User: A tyrosine, flanked by leucines, valines and polar side chains, marks a mostly helical site on an HPt domain-containing protein from Thalassotalea. The target sequence, possibly a single domain, is: MEHLNTQIISEYTKALGKDVFLQTIDLYEQQAATYFTHLAEAVAKADYHAWQQHCHIMKSAAGNVGLNSLHQLLGSVEYSKDDFSQLNNELLKMRELHQLSLVELKKWLA

My starting minibinder is: MSREEELEAFRKLIRFLRKSSGFSEDFINLIFNIAEFVLDIAAESGNEDYIDLFYIMQRKLQEQIEENQKQ

Co-folded model of the target and the binder:
């Protein structure tokens, strides 16, 4: 399965141009560091409410920029009641998928 | 303008684009969601680079509307 929603990305770039989409991606990347910090804090504090809140926010942002696999992963663990060692493993998967997806996206747009 | 006033102005642009273009409903909803995302980040951060991106998006949509009106 592709990590990208290429149909949404193509519609975005057709309507607004590639440069505007890349600026949106730069904004998303800056904000994603904040999302990951908040998720890591939720794990450290064993705080399911904060985990759910920040998964929900990041899921919406990832979907908006066409990061389909990351959107799906965040949705799959948003309401999880697994222990926080398990959720920390999911966070590590999110970080890896985030980086892979952005590399894929930038290659696809090149 | 306030965040809600900016979003309402953008929503009116979106309604007009929906009537006058061949863009899908999913795309229209996506553009509105991204505009809201950009404004929320701009409000939270106070960073003018984010508000500039919002106005760039607005300008590009206005250009699309004008192109559609010529047809």
């Amino acid at each position: 399965m592709e990590h990208l929603n290429t149909q949404i990305i193509s519609e975005y770039t057709k309507a607004l141009g590639k440069d505007v989409f890349l600026q949106t991606i730069d904004l998303y990347e800056q904000q994603a560091a904040t999302y990951f910090t908040h998720l890591a804090e939720a794990v450290a504090k064993a705080d399911y409410h904060a985990w759910q809140q920040h998964c929900h926010i990041m899921k919406s942002a990832a979907g908006n920029v066409g990061l389909n696999s990351l959107h799906q992963l965040l949705g799959s663990v948003e309401y999880s009641k697994d222990d926080f060692s398990q959720l920390n493993n999911e966070l590590l998967k999110m970080r890896e998928l985030h980086q892979l997806s952005l590399v894929e996206l930038k290659k696809w747009l090149a | 303008m306030s965040r809600e006033e900016e979003l309402e102005a953008f929503r009116k642009l979106i309604r007009f684009l929906r009537k006058s273009s061949g863009f899908s409903e999913d795309f229209i909803n996506l553009i509105f969601n991204i505009a809201e995302f950009v404004l929320d980040i701009a409000a939270e951060s106070g960073n003018e680079d984010y508000i500039d991106l919002f106005y760039i998006m607005q300008r590009k949509l206005q250009e699309q509307i004008e192109e559609n009106q010529k047809q």

Advisor: The structures and binding effects that follow are all computed rather than measured.

User: The starting design has no reliable placement on the target, so its I34, in helix 2, has no known partners. How does I34->R stack up?

Advisor: Roughly level in predicted binding. The placement stays uncertain, and the start remains the working design.

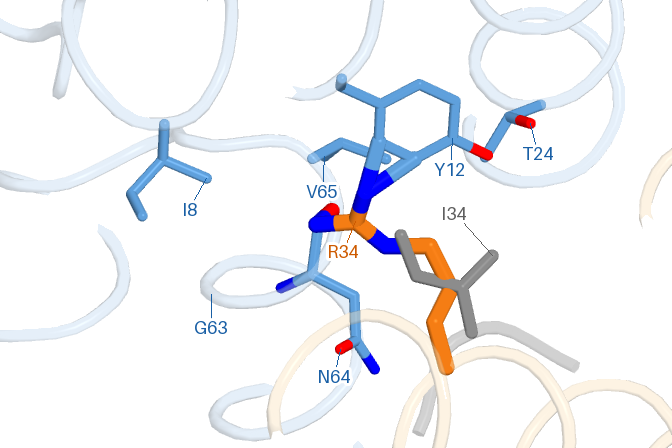
I34->R near target Y12, N64 and V65, with the old side chain gray, the new one orange and target residues blue. These views use one predicted model apiece and draw its polar contacts as dashes; some don't hold up in repeat predictions, and the text doesn't count them.

User: Is complex formation favoured or disfavoured by F23->G, in a binder loop?

Advisor: Neither, by prediction. With or without the ring, no dependable pose emerges.

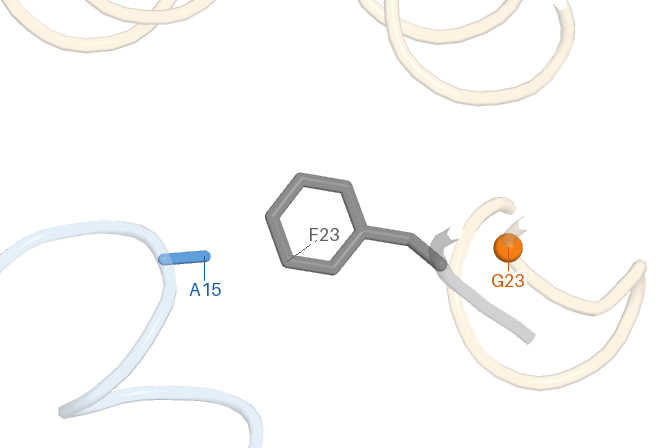
F23->G near target A15.

User: Should I expect F27->K/I31->V/N33->Q/F37->V, all in helix 2, to boost binding?

Advisor: No, expect a decline. Losing hydrophobic surface may hurt, but there are no trustworthy contacts to explain it.

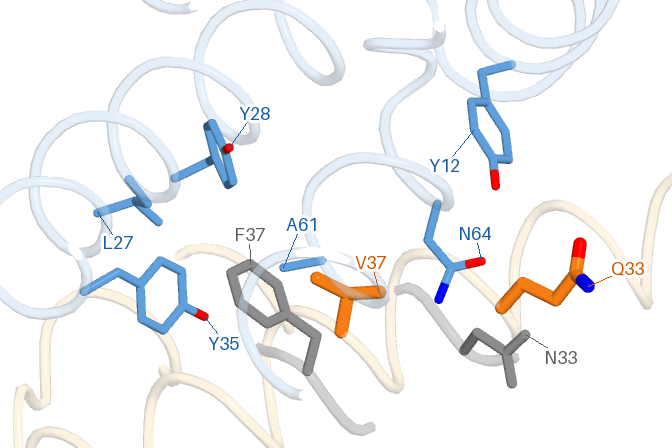
F37->V and N33->Q near target L27, Y28 and N64.

User: How does E44->R, a charge reversal in helix 2, compare?

Advisor: About level in the predictions. The arginine finds no consistent partner on the target.

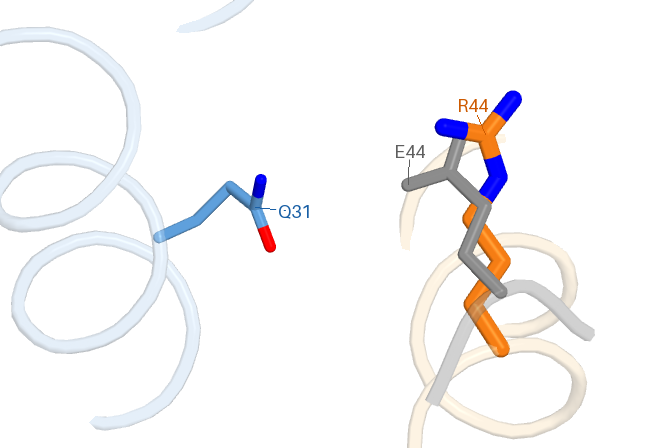
E44->R near target Q31.

User: Does F27->Y/Y50->R/K60->A/Q64->A, spanning helix 2, a loop and helix 3, favour the complex?

Advisor: It is predicted to disfavour it. The pose stays unresolved, and no single mutation can be blamed.

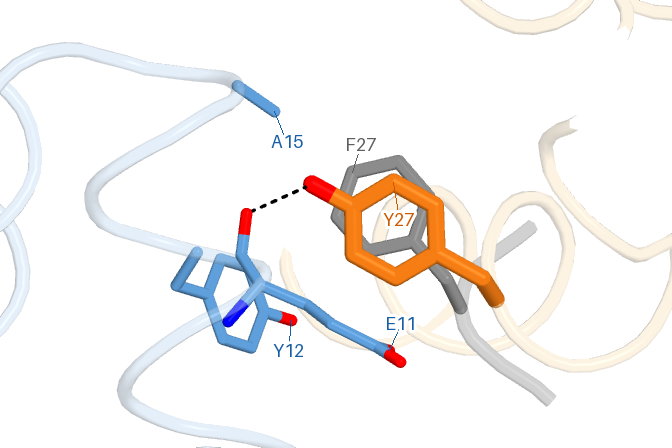
F27->Y near target E11, Y12 and A15.

User: Should I expect a boost from L61->V, in helix 3?

Advisor: Yes, a boost is likely, and this becomes the working design. A defined pose now appears, with V61 just grazing target L16. So faint a contact explains little; perhaps the smaller side chain lets the helices settle differently.

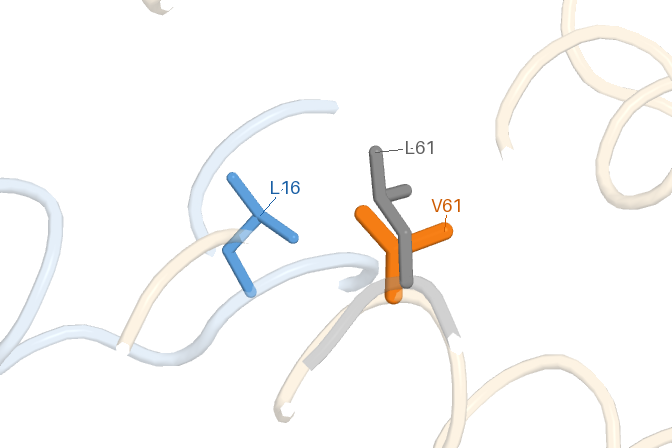
L61->V near target L16.

User: Binder F27 now rests on target E11, Y12 and A15, and F37 on target L27, Y28, Q31 and A61. Binder M57 and K60 share target L16, with K60 also reaching V20. How does F27->W/F37->Y/M57->L/K60->L stack up?

Advisor: Far behind in predicted binding, and the pose becomes unreliable. Larger rings may crowd the interface, but the mutations' effects can't be separated.

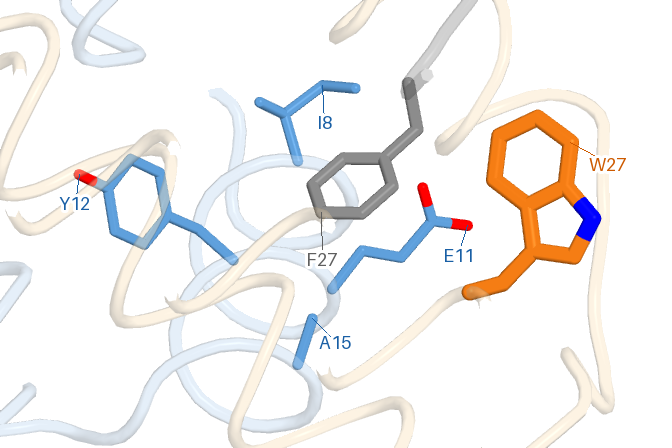
F27->W laid onto the earlier design's pose, near target I8, E11, Y12 and A15.

User: Binder I31 lies against target Y12 and L16. Is the complex favoured by I31->K?

Advisor: It is strongly disfavoured in the model, with no clear placement left. Burying a charge against a ring and a leucine is probably costly.

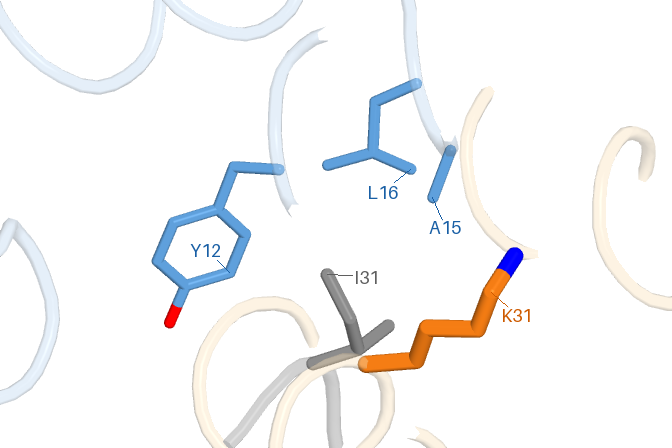
I31->K near target Y12, A15 and L16.

User: Binder I34 touches target Y12 and N64. Should I expect I34->L to help?

Advisor: No, expect no change, so I34 stays. Leucine keeps Y12 but loses N64. Binder L30, I31 and F37 gain contacts while F23 and F27 lose some, and the shifts may simply cancel.

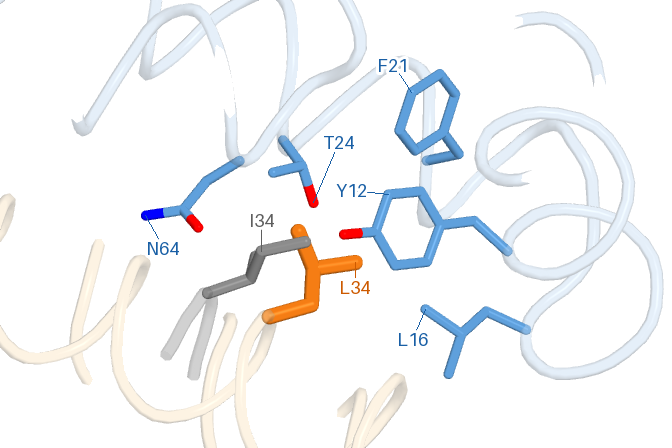
I34->L near target Y12, F21, T24 and N64.

User: Binder M57 leans on target L16. How does M57->Y compare?

Advisor: It is predicted to fall behind, and the pose turns doubtful. A rigid ring may not fit where flexible methionine does.

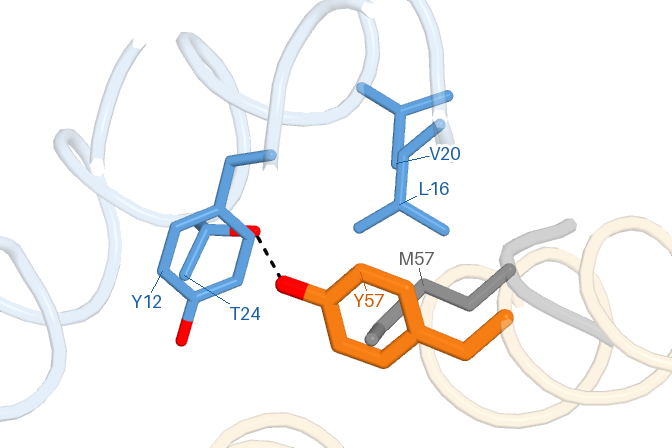
M57->Y near target L16, V20 and T24.

User: Binder K60 runs along target L16 and V20. Does K60->V favour the complex?

Advisor: The prediction disfavours it, and the docking becomes uncertain. Valine lacks lysine's reach and charge, and either could matter.

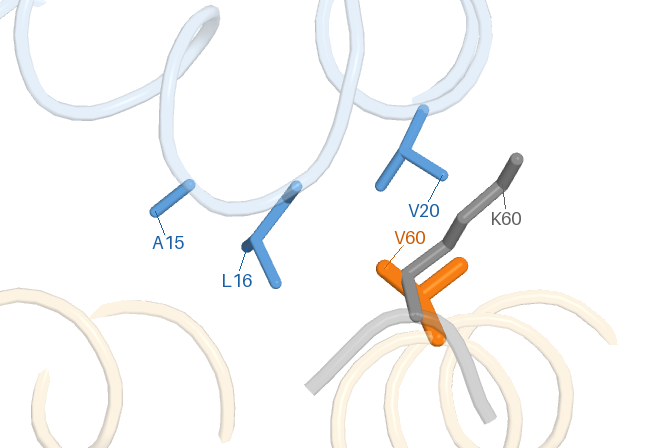
K60->V near target A15, L16 and V20.

User: Binder L53, in helix 3, meets target V20 and Q23. Should I expect a boost from L53->D?

Advisor: No, expect a decline, with no dependable pose. A short, charged aspartate is probably a poor cover for that valine.

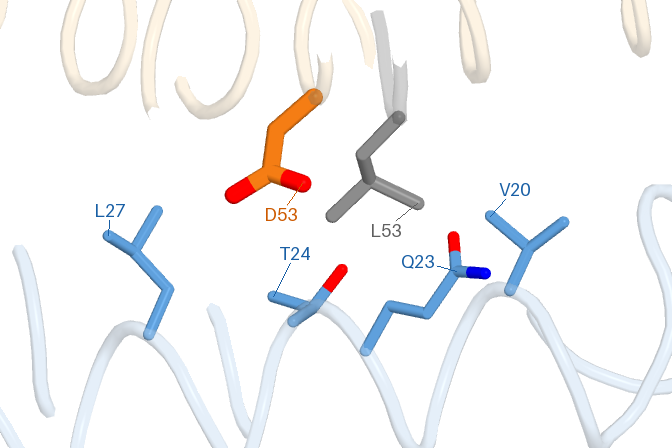
L53->D near target V20, Q23 and T24.

User: Binder F37 spans target L27, Y28, Q31 and A61. How does F37->L stack up?

Advisor: Behind, as modelled, and its placement is unclear. Leucine is still hydrophobic, so this patch seems to need the ring's breadth.

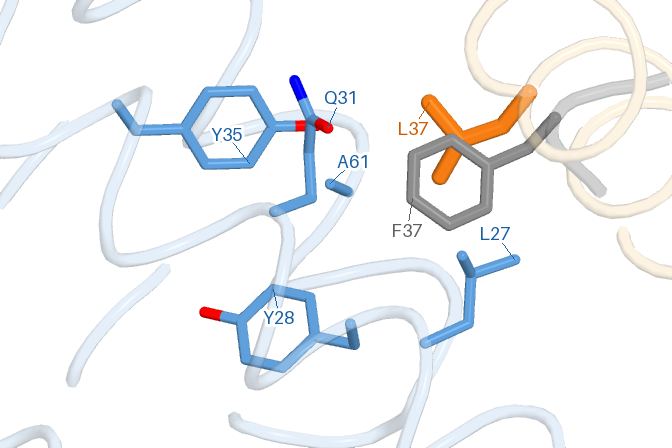
F37->L near target L27, Y28, Q31 and A61.

User: Back at binder K60, beside target L16 and V20, is the complex favoured by K60->H?

Advisor: It is predicted to be disfavoured, again without a settled pose. Histidine is shorter than lysine and mostly neutral, which suggests the same shortcoming as valine.

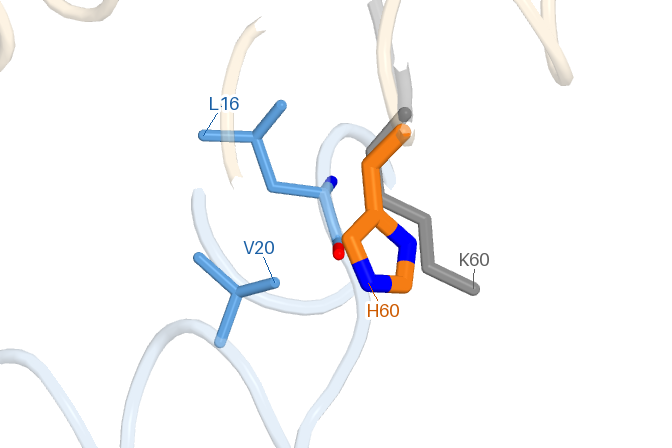
K60->H near target L16 and V20.

User: Binder L30, in helix 2, contacts target I8 and N64. Should I expect L30->A to boost binding?

Advisor: Yes, a large boost is predicted, making this the working design. A30 keeps N64 and forms a backbone hydrogen bond with target Y12. Binder S24 gains a backbone hydrogen bond with target E11, F27 reaches target I8, and N33 meets target N64. Removing bulk probably lets the helix sit closer.

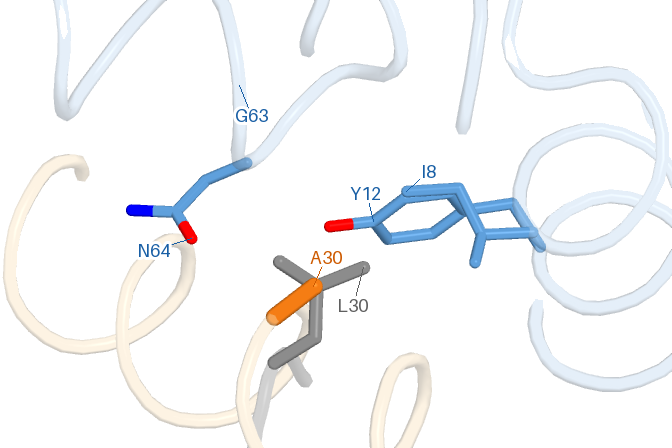
L30->A near target I8, Y12 and N64.

User: Binder F23 covers target E11, K14 and A15, while binder D26 only brushes target I8. Binder I56 and M57 touch target V20 and L16, respectively. How does F23->Y/D26->N/I56->T/M57->E compare?

Advisor: Far behind in the predictions, with the pose lost. Polar groups facing V20 and L16 are plausible causes, though none is tested alone.

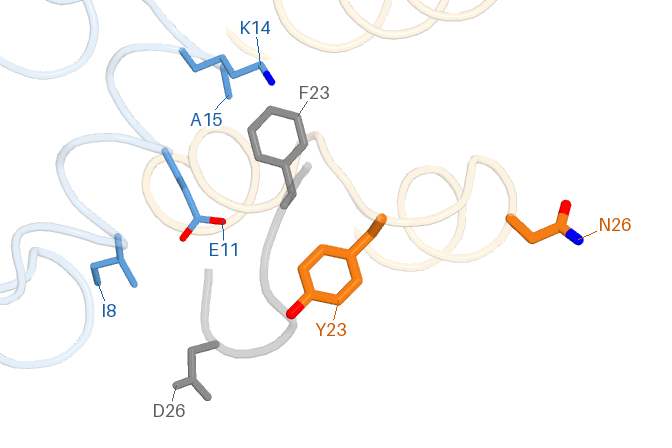
F23->Y and D26->N laid onto the earlier design's pose, near target I8, E11, K14 and A15.

User: Binder I34 now touches target N64 and V65, I41 touches target L27 and Q31, and A42 has no regular partner. K60 still lies along target L16 and V20. Is the complex favoured by I34->L/I41->Q/A42->V/K60->R?

Advisor: Favoured, by prediction, and all these mutations are carried forward. L34 nestles among target Y12, F21, T24 and V65. Q41 keeps its predecessor's partners, and V42 still has none. R60 retains L16 and V20, adding a hydrogen bond to the L16 backbone and a salt bridge with target D19.

Elsewhere, binder V38 meets target T24, and binder N47 takes over Y50's hydrogen bond to target Q30, while Y50 moves from target L27 to Q23. Arginine's reach and leucine's fit may both help, but neither is isolated here, and I34->L alone was neutral earlier.

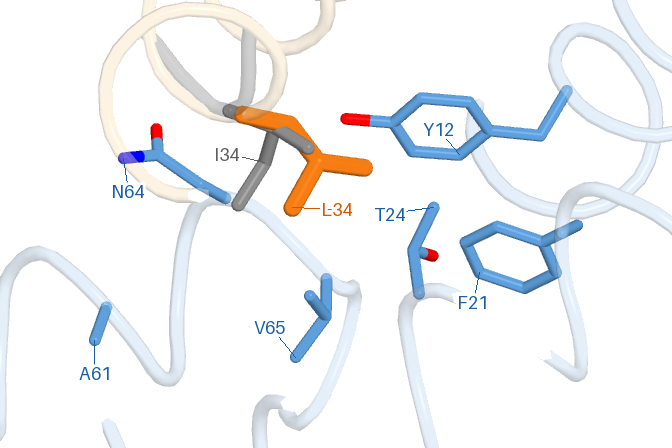
I34->L near target Y12, F21, T24 and V65.

User: Which design comes out best overall?

Advisor: This last one, carrying L30->A/I34->L/I41->Q/A42->V/K60->R/L61->V. Its modelled interface is confident, and its predicted binding is far better than the start's. Its sequence is: MSREEELEAFRKLIRFLRKSSGFSEDFINAIFNLAEFVLDQVAESGNEDYIDLFYIMQRRVQEQIEENQKQ

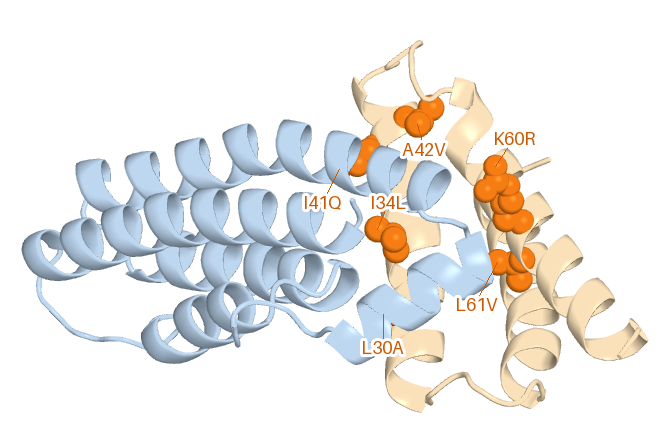
The final complex, with the target pale blue, the binder pale orange and mutated side chains as orange spheres.

User: So what does this target want from a binder?

Advisor: The predictions favour a close, hydrophobic fit around target Y12 and L16, supplied by binder F27, I31, L34 and M57. A small alanine at binder position 30 gives the clearest single gain, and valine is preferred to leucine at 61. Binder F37 provides a broad ring over target L27 and Y28, while L53 and I56 cover the stretch from target V20 to T24.

At binder position 60, they favour a long, positive side chain that can lie along target L16 and V20 and reach toward D19. Hydrogen bonds from binder S24, N33, N47 and Y50 to target E11, N64, Q30 and D26, respectively, line the edges, though their individual worth is untested.

They argue against charge at binder positions 31 and 53, leucine's bulk at 30, tyrosine at 57, and shorter side chains at 37 and 60.